Scientist: This site on prefoldin subunit 6 from Bdelloidea mixes greasy side chains, charged ones and a strand whose backbone needs hydrogen-bond partners. How can one small binder satisfy all three?

The target sequence is: MAPDLNKKLEDEVEKYRLTQNEMKKFVTQQQQLFITKTENDFVKQEFENLDSDSVIYKLVGPVLVKQELGEGKETVEKRLVYCEGELKRLAALMKDTEKKLEIHREVIAKIQQQIAANK

The starting minibinder, 81 residues long, is: PRRYRLTLRSGNSKMEVVVMKAGEDWVVIIRPIATPDSEALPIDADAMRVSTIVANLIRDGYDPNDDEDEARFEVDIADFQ

Modelled complex:
Amino acid sequence: MAPDLNKKLEDEVEKYRLTQNEMKKFVTQQQQLFITKTENDFVKQEFENLDSDSVIYKLVGPVLVKQELGEGKETVEKRLVYCEGELKRLAALMKDTEKKLEIHREVIAKIQQQIAANK
Amino acid sequence: PRRYRLTLRSGNSKMEVVVMKAGEDWVVIIRPIATPDSEALPIDADAMRVSTIVANLIRDGYDPNDDEDEARFEVDIADFQ
């Protein structure tokens, strides 16, 4: 009875902490995807401004390797599509995780009130 | 910065080199610059020096915490041997 309330509180606090850790992982993934998307957006902008005299390269170690423009544009576009899809997936997961955090907070508050009422 | 824009000079000849990070890749765009009173710098004539300048810029100058859009430099290719 009373020992069960303390155990319930401990269990729910642990679930809350695990869910916080999950949210932290999602935030880190989101930040990396934003960086990658921004980088590829800048490359896309520069590719749109190329003229016939421009040559693109990929740096492999200390060596510049010539790259076909069509292949380069396709690679950047594929990366942008991937980033946008992953950002949408993460936003949905983070929204669900926020709901779980709110539920855990509500349960913890109720258990704490019950403990306080049992003088 | 998100990109570097270099003007590389060899005598009266110039080229523009844009260096951008894209994930784990580095994309380099080279464009000869011709003006009414100068010839464009031939890309193939100095490709190894250009590679060295770009590699040094990345190794020594890249700061991933700098969120400026663009950094601009002018470099005389003769200074790199």
């Amino acid at each position: 009875m009373a020992p069960d309330l303390n155990k319930k509180l401990e269990d729910e606090v642990e679930k809350y902490r695990l869910t916080q850790n999950e949210m932290k992982k999602f935030v880190t993934q989101q930040q990396q995807l934003f960086i990658t998307k921004t980088e590829n957006d800048f490359v896309k902008q520069e590719f749109e401004n190329l003229d016939s005299d421009s040559v693109i390269y990929k740096l492999v170690g200390p060596v510049l390797v010539k790259q076909e423009l069509g292949e380069g544009k396709e690679t950047v576009e594929k990366r942008l599509v991937y980033c946008e899809g992953e950002l949408k997936r993460l936003a949905a997961l983070m929204k669900d995780t926020e709901k779980k955090l709110e539920i855990h907070r509500e349960v913890i508050a109720k258990i704490q009130q019950q403990i306080a009422a049992n003088k | 910065p998100r990109r570097y824009r270099l003007t590389l000079r060899s005598g009266n000849s110039k080229m523009e080199v844009v260096v951008m990070k894209a994930g784990e890749d580095w994309v380099v765009i080279i464009r000869p610059i011709a003006t009414p009173d100068s010839e464009a710098l031939p890309i193939d004539a100095d490709a190894m020096r250009v590679s060295t300048i770009v590699a040094n810029l990345i190794r020594d100058g890249y700061d991933p915490n700098d969120d400026e859009d663009e950094a601009r430099f002018e470099v005389d290719i003769a200074d790199f041997q």

Colleague: It lays its third strand along the target's, with binder Trp26, Val28 and Ile30 making backbone hydrogen bonds to target Leu59, Tyr57 and Val55. Its first two strands face a target helix bearing Phe42 and Glu46. All structures and binding effects here are computed, not measured.

Scientist: The first candidate has the mutation R2S, in the binder's opening loop. Is its predicted affinity enhanced?

Colleague: No, comparable, so the starting design remains the running best. Arg2 lies against target Thr38 and Phe42, while serine reaches only Phe42. The long side chain seems dispensable.

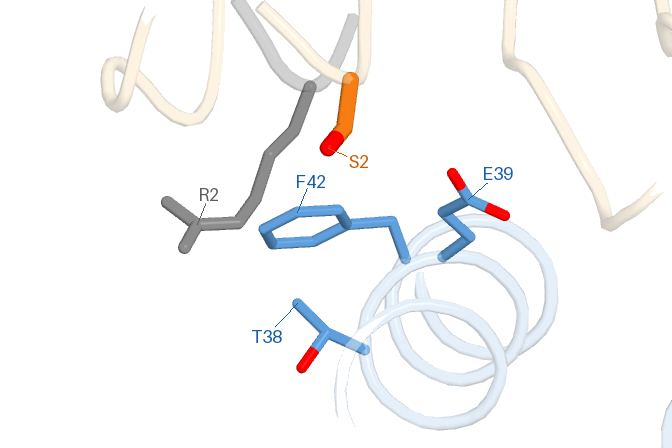
R2S near target Thr38, Glu39 and Phe42, with the old side chain gray, the new one orange and target residues blue. The close-ups each come from a single predicted structure, whose polar contacts are dashed; the text counts only contacts that most of the models share.

Scientist: Would V28M in the third strand, with I43L in a loop, be a step backward?

Colleague: Yes, predicted binding worsens. Met28 keeps valine's backbone pairing and contact with target Leu64, and adds packing on Tyr57. Leu43 loses isoleucine's hold on target Val55. Either mutation could be responsible, and both are dropped.

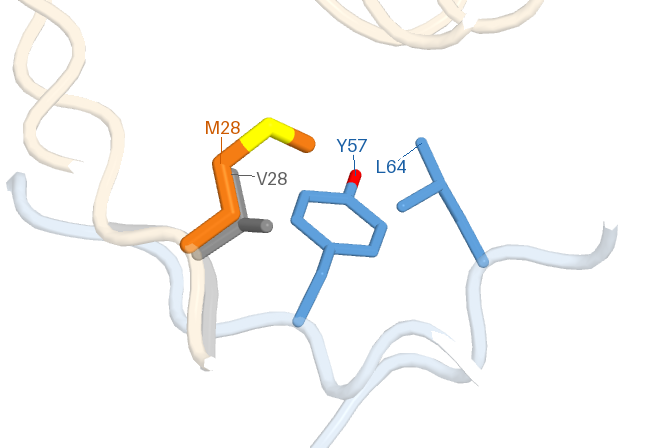
V28M beside target Tyr57 and Leu64.

Scientist: Does A22Y, in the loop before the third strand, make a weaker binder?

Colleague: No, predicted binding is essentially unchanged, so alanine stays. It only grazes the target, whereas tyrosine rests on target Val43 and Arg79. The ring fits without evident benefit.

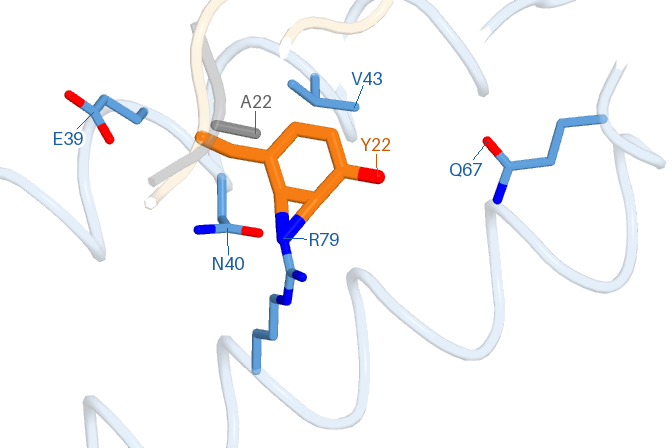
A22Y near target Glu39, Asn40, Val43 and Arg79.

Scientist: Do the loop mutations R2L and D25E enhance affinity over the running best?

Colleague: No, it is predicted to be comparable, and neither is kept. Leu2 covers target Thr38 and Phe42 as arginine does. Asp25 forms salt bridges with target Lys58 and Arg79, while the longer glutamate keeps only the second.

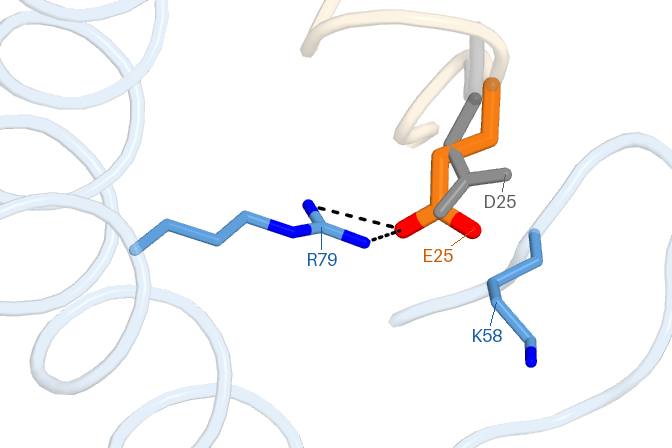
D25E with target Lys58 and Arg79.

Scientist: Would I43N alone be a step backward?

Colleague: No, the prediction is more like standing still, and isoleucine stays. Polar asparagine gives up the contact with target Val55 and finds no steady replacement, so that hydrophobic contact appears to count for little.

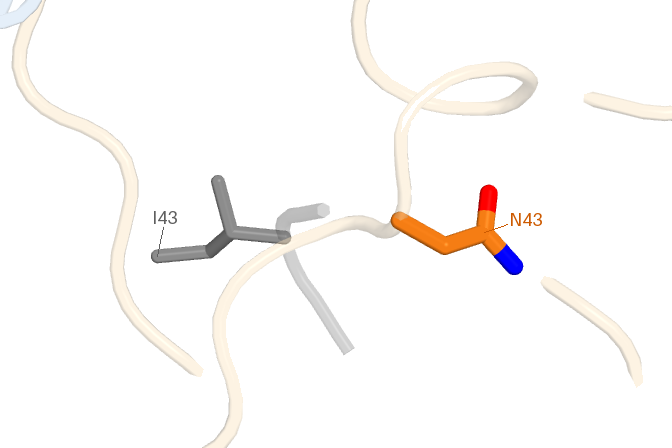
I43N, with the old binder laid onto the new pose and no target residue close enough to draw.

Scientist: Does A22G, with W26F in the third strand, weaken the binder?

Colleague: No, it is predicted to be stronger, and this becomes the running best. Gly22 hydrogen-bonds through its backbone to target Arg79. Phe26 keeps the backbone pairing with target Leu59 but loses tryptophan's packing there. Binder Tyr62 replaces Gly23 as hydrogen-bond partner of target Glu39, and binder Asp25 loses both salt bridges. Glycine's flexibility may let the loop settle, though neither mutation can take sole credit.

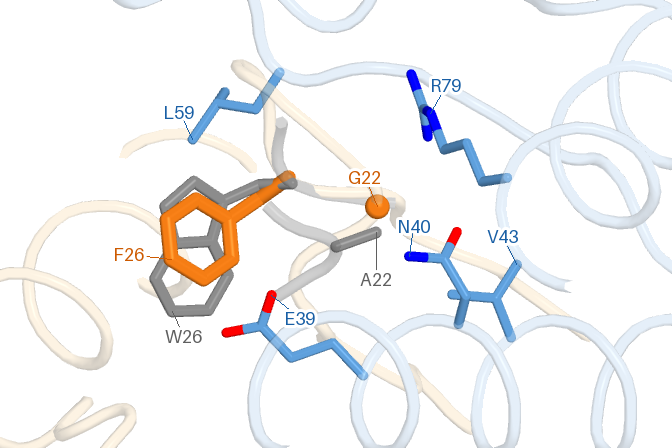
W26F and A22G with target Glu39, Asn40, Val43, Leu59 and Arg79.

Scientist: Does R2H, with K21L in the second strand, enhance affinity?

Colleague: No, predicted affinity is greatly diminished, so both go. His2 loses target Thr38. Leu21 still touches target Glu39 but cannot complement its charge as lysine can. Binder Tyr62 loses its bond to Glu39, and binder Arg31 its salt bridge to target Asp51. Since position 2 tolerates serine and leucine, I suspect K21L, without proof.

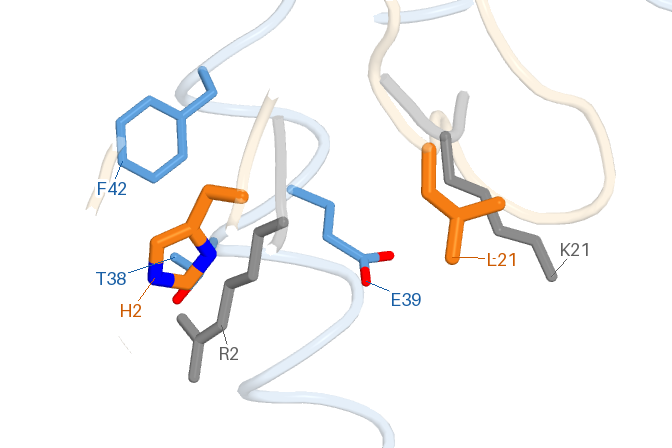
R2H and K21L near target Thr38, Glu39 and Phe42.

Scientist: Would S51V, in the binder's helix, be a step backward?

Colleague: No, a predicted step forward, and the new running best. Serine hydrogen-bonds to the backbone of target Pro62 and touches Leu64. Valine gives up the bond and keeps Leu64, while binder Met48 gains contact with target Tyr57. A nonpolar side chain probably suits this greasy patch better than a hydroxyl.

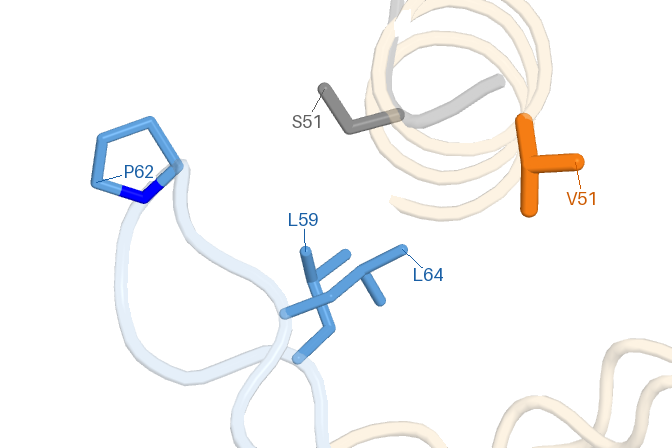
S51V beside target Leu59, Pro62 and Leu64.

Scientist: Do M20K and R31W, in the second and third strands, make a weaker binder?

Colleague: Yes, far weaker in the prediction, and both are discarded. Met20 sits against target Phe42, Val43 and Glu46, while Arg31 only brushes the loop around target Asp51. The candidate cannot be placed reliably, so its contacts are unknown. Burying lysine's charge could be costly, but tryptophan's bulk may also matter.

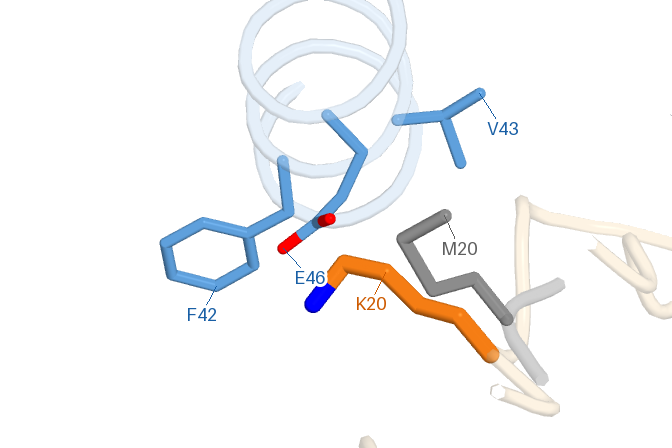
M20K with target Phe42, Val43 and Glu46.

Scientist: Do F26L and I30F, both in the third strand, enhance affinity?

Colleague: No, predicted affinity is diminished, and neither stays. Both keep their backbone pairing. Leu26 touches target Leu59, and Phe30 reaches beyond target Tyr57 to Leu64. However, binder Arg3 and Tyr62 lose hydrogen bonds to target Gln45 and Glu39. The larger ring might shift the fit, though it isn't tested alone.

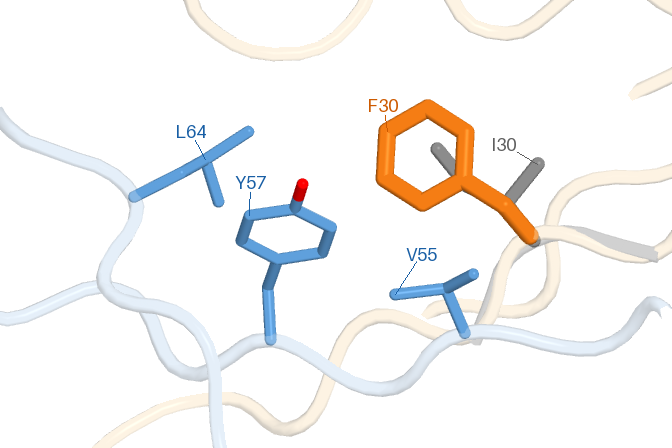
I30F near target Val55, Tyr57 and Leu64.

Scientist: Would R2F, with R3L in the first strand, be a step backward?

Colleague: Yes, predicted binding worsens sharply, so both are dropped. The arginines cover target Thr38 and Phe42, and Arg3 also bonds to target Gln45 and forms a salt bridge with Glu46. Neither replacement holds any steady contact. Losing a polar partner for Glu46 is a plausible cause.

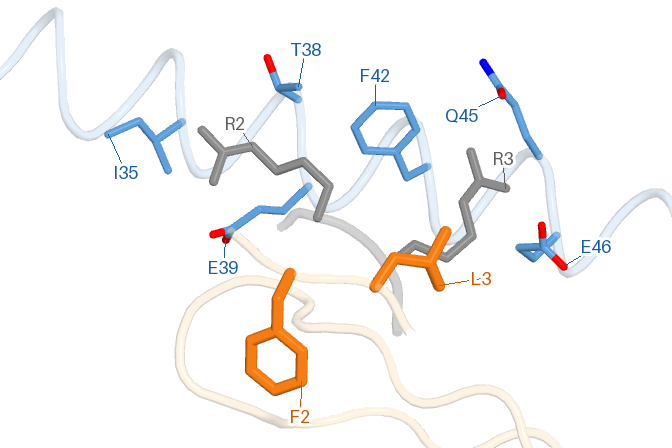
R3L and R2F by target Thr38, Phe42, Gln45 and Glu46.

Scientist: Does G61Q in the helix, with N65F in the following loop, weaken the binder?

Colleague: No, it is predicted to be stronger and becomes the running best. Position 61 has no steady target contact either way. Asn65 only skims target Ile35, whereas phenylalanine settles against Ile35 and Gln31. Covering that surface could explain the gain, but glutamine may also steady the helix better than glycine.

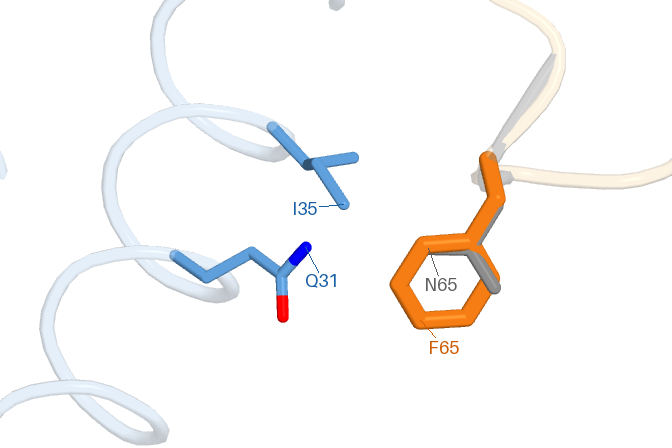
N65F beside target Gln31 and Ile35.

Scientist: Does the loop mutation G23K, with V28M, enhance affinity?

Colleague: No, predicted affinity is diminished, and both go. Lys23 leans on target Arg79, which glycine hardly touches, bringing like charges together. Binder Gly22 loses its backbone bonds to target Asn40 and Arg79. Met28 again adds target Tyr57, and again belongs to a poorer candidate.

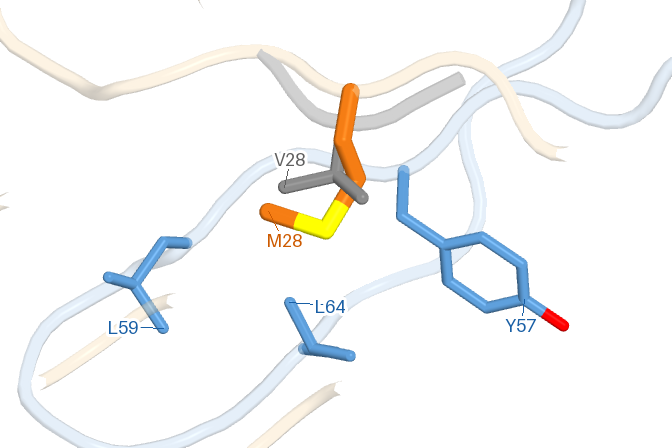
V28M with target Tyr57, Leu59 and Leu64.

Scientist: Would F26W, with N56D in the helix, be a step backward?

Colleague: No, the prediction stands about still, and neither is kept. Trp26 preserves the backbone pairing with target Leu59. Asp56 loses asparagine's packing on target Leu59 and Pro62, and its hydrogen bond to the Pro62 backbone. Unless the effects cancel, either ring serves at position 26.

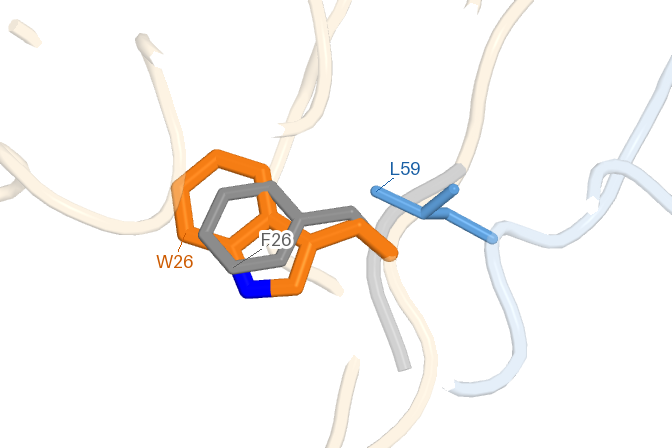
F26W beside target Leu59.

Scientist: Does R31N, in the third strand, make a weaker binder?

Colleague: No, predicted binding is about unchanged, so arginine stays. A salt bridge to target Asp51 gives way to a hydrogen bond to target Ser54, apparently an even trade.

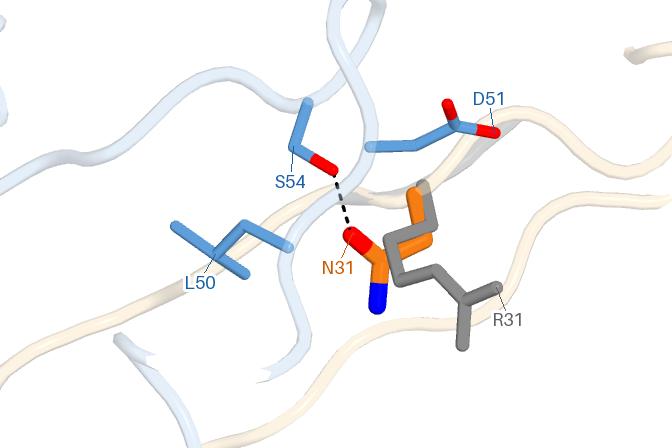
R31N near target Leu50, Asp51 and Ser54.

Scientist: Do R3Q and K21R enhance affinity?

Colleague: No, it is computed to be comparable, and neither is adopted. Gln3 still lies on target Phe42 and replaces the Glu46 salt bridge with a hydrogen bond. Arg21 retains the positive charge against target Glu39. Position 3 seems able to manage with a neutral polar group.

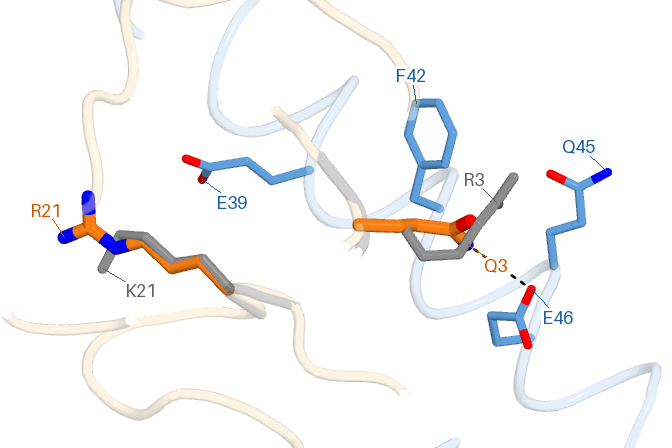
R3Q and K21R with target Glu39, Phe42, Gln45 and Glu46.

Scientist: Would R3K with I30V be a step backward?

Colleague: No, predicted binding holds level, and the running best stands. Lys3 keeps the salt bridge to target Glu46 and adds a hydrogen bond to Gln45. Val30, branched like isoleucine, keeps the pairing with target Val55 and the packing on Tyr57.

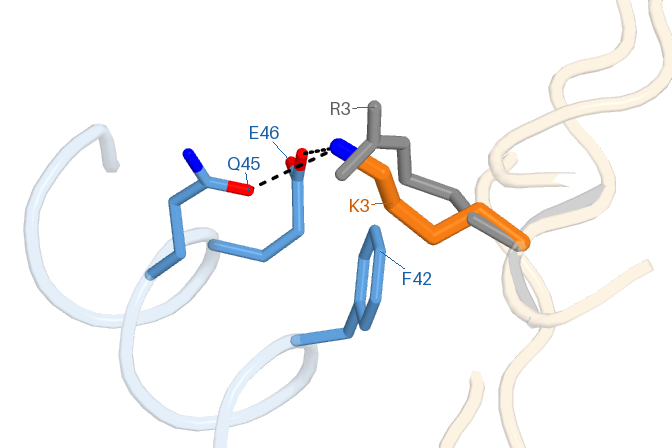
R3K with target Phe42, Gln45 and Glu46.

Scientist: Does D25E alone weaken the binder?

Colleague: No, predicted binding is much the same, so aspartate stays. It merely touches target Lys58, while glutamate forms a salt bridge there and reaches target Leu59 and Val60. The contacts don't explain why this brings no gain.

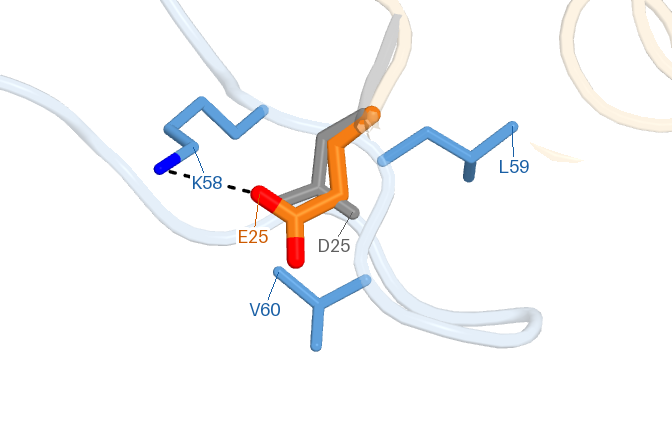
D25E near target Lys58, Leu59 and Val60.

Scientist: Does V28W enhance affinity?

Colleague: No, predicted affinity is diminished, and valine stays. Tryptophan keeps the backbone pairing and adds packing on target Tyr57, but binder Gly22 loses its bond to target Asn40, and binder Asn56 its contact with target Leu59. Together with both methionine candidates, this suggests that bulk here crowds the interface.

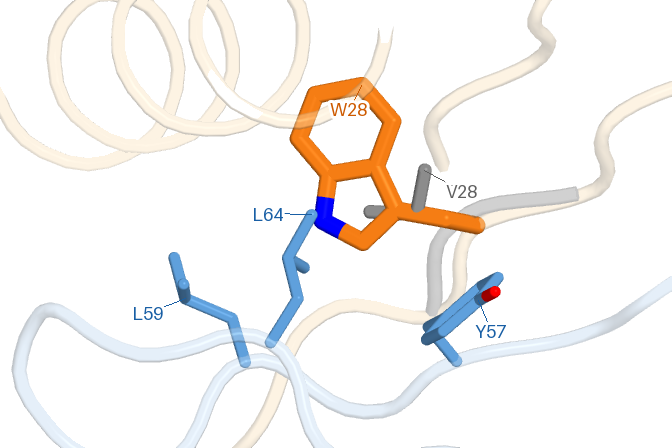
V28W beside target Tyr57, Leu59 and Leu64.

Scientist: Which design is best overall?

Colleague: The one carrying A22G, W26F, S51V, G61Q and N65F. It has a confidently modelled interface and is predicted to bind far better than the start.

Its sequence is: PRRYRLTLRSGNSKMEVVVMKGGEDFVVIIRPIATPDSEALPIDADAMRVVTIVANLIRDQYDPFDDEDEARFEVDIADFQ

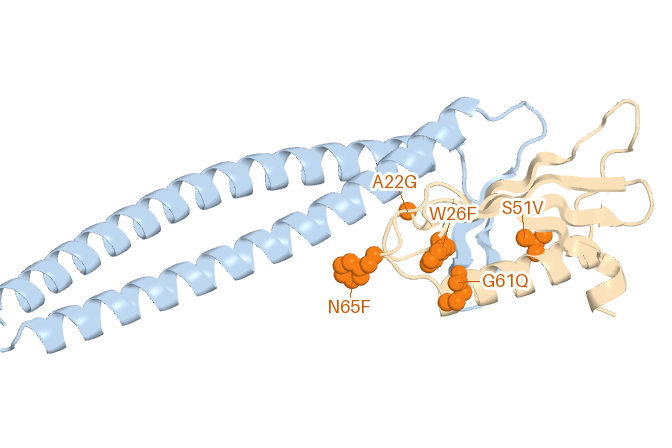
The final complex, with the target pale blue, the binder pale orange and side chains that differ from the start as orange spheres.

Scientist: So what does this target want from a binder?

Colleague: The predictions favor backbone pairing from binder positions 26, 28 and 30, with an aromatic ring at 26 and compact, branched side chains at the other two. They favor valine at 51 against target Leu64, the clearest single gain. With less certainty, because these positions change only in pairs, they favor glycine at 22, methionine at 20 against target Phe42 and Val43, and phenylalanine at 65 over target Ile35.

The target's acids appear to want polar partners: arginine, lysine or glutamine at binder position 3 for Glu46, and a positive side chain at 21 for Glu39. Positions 2, 25, 31 and 43 accept some variation. The predictions argue against bulk at 28 and, more tentatively, against a large ring at 30, lysine at 20 or 23, and leucine at 3 or 21.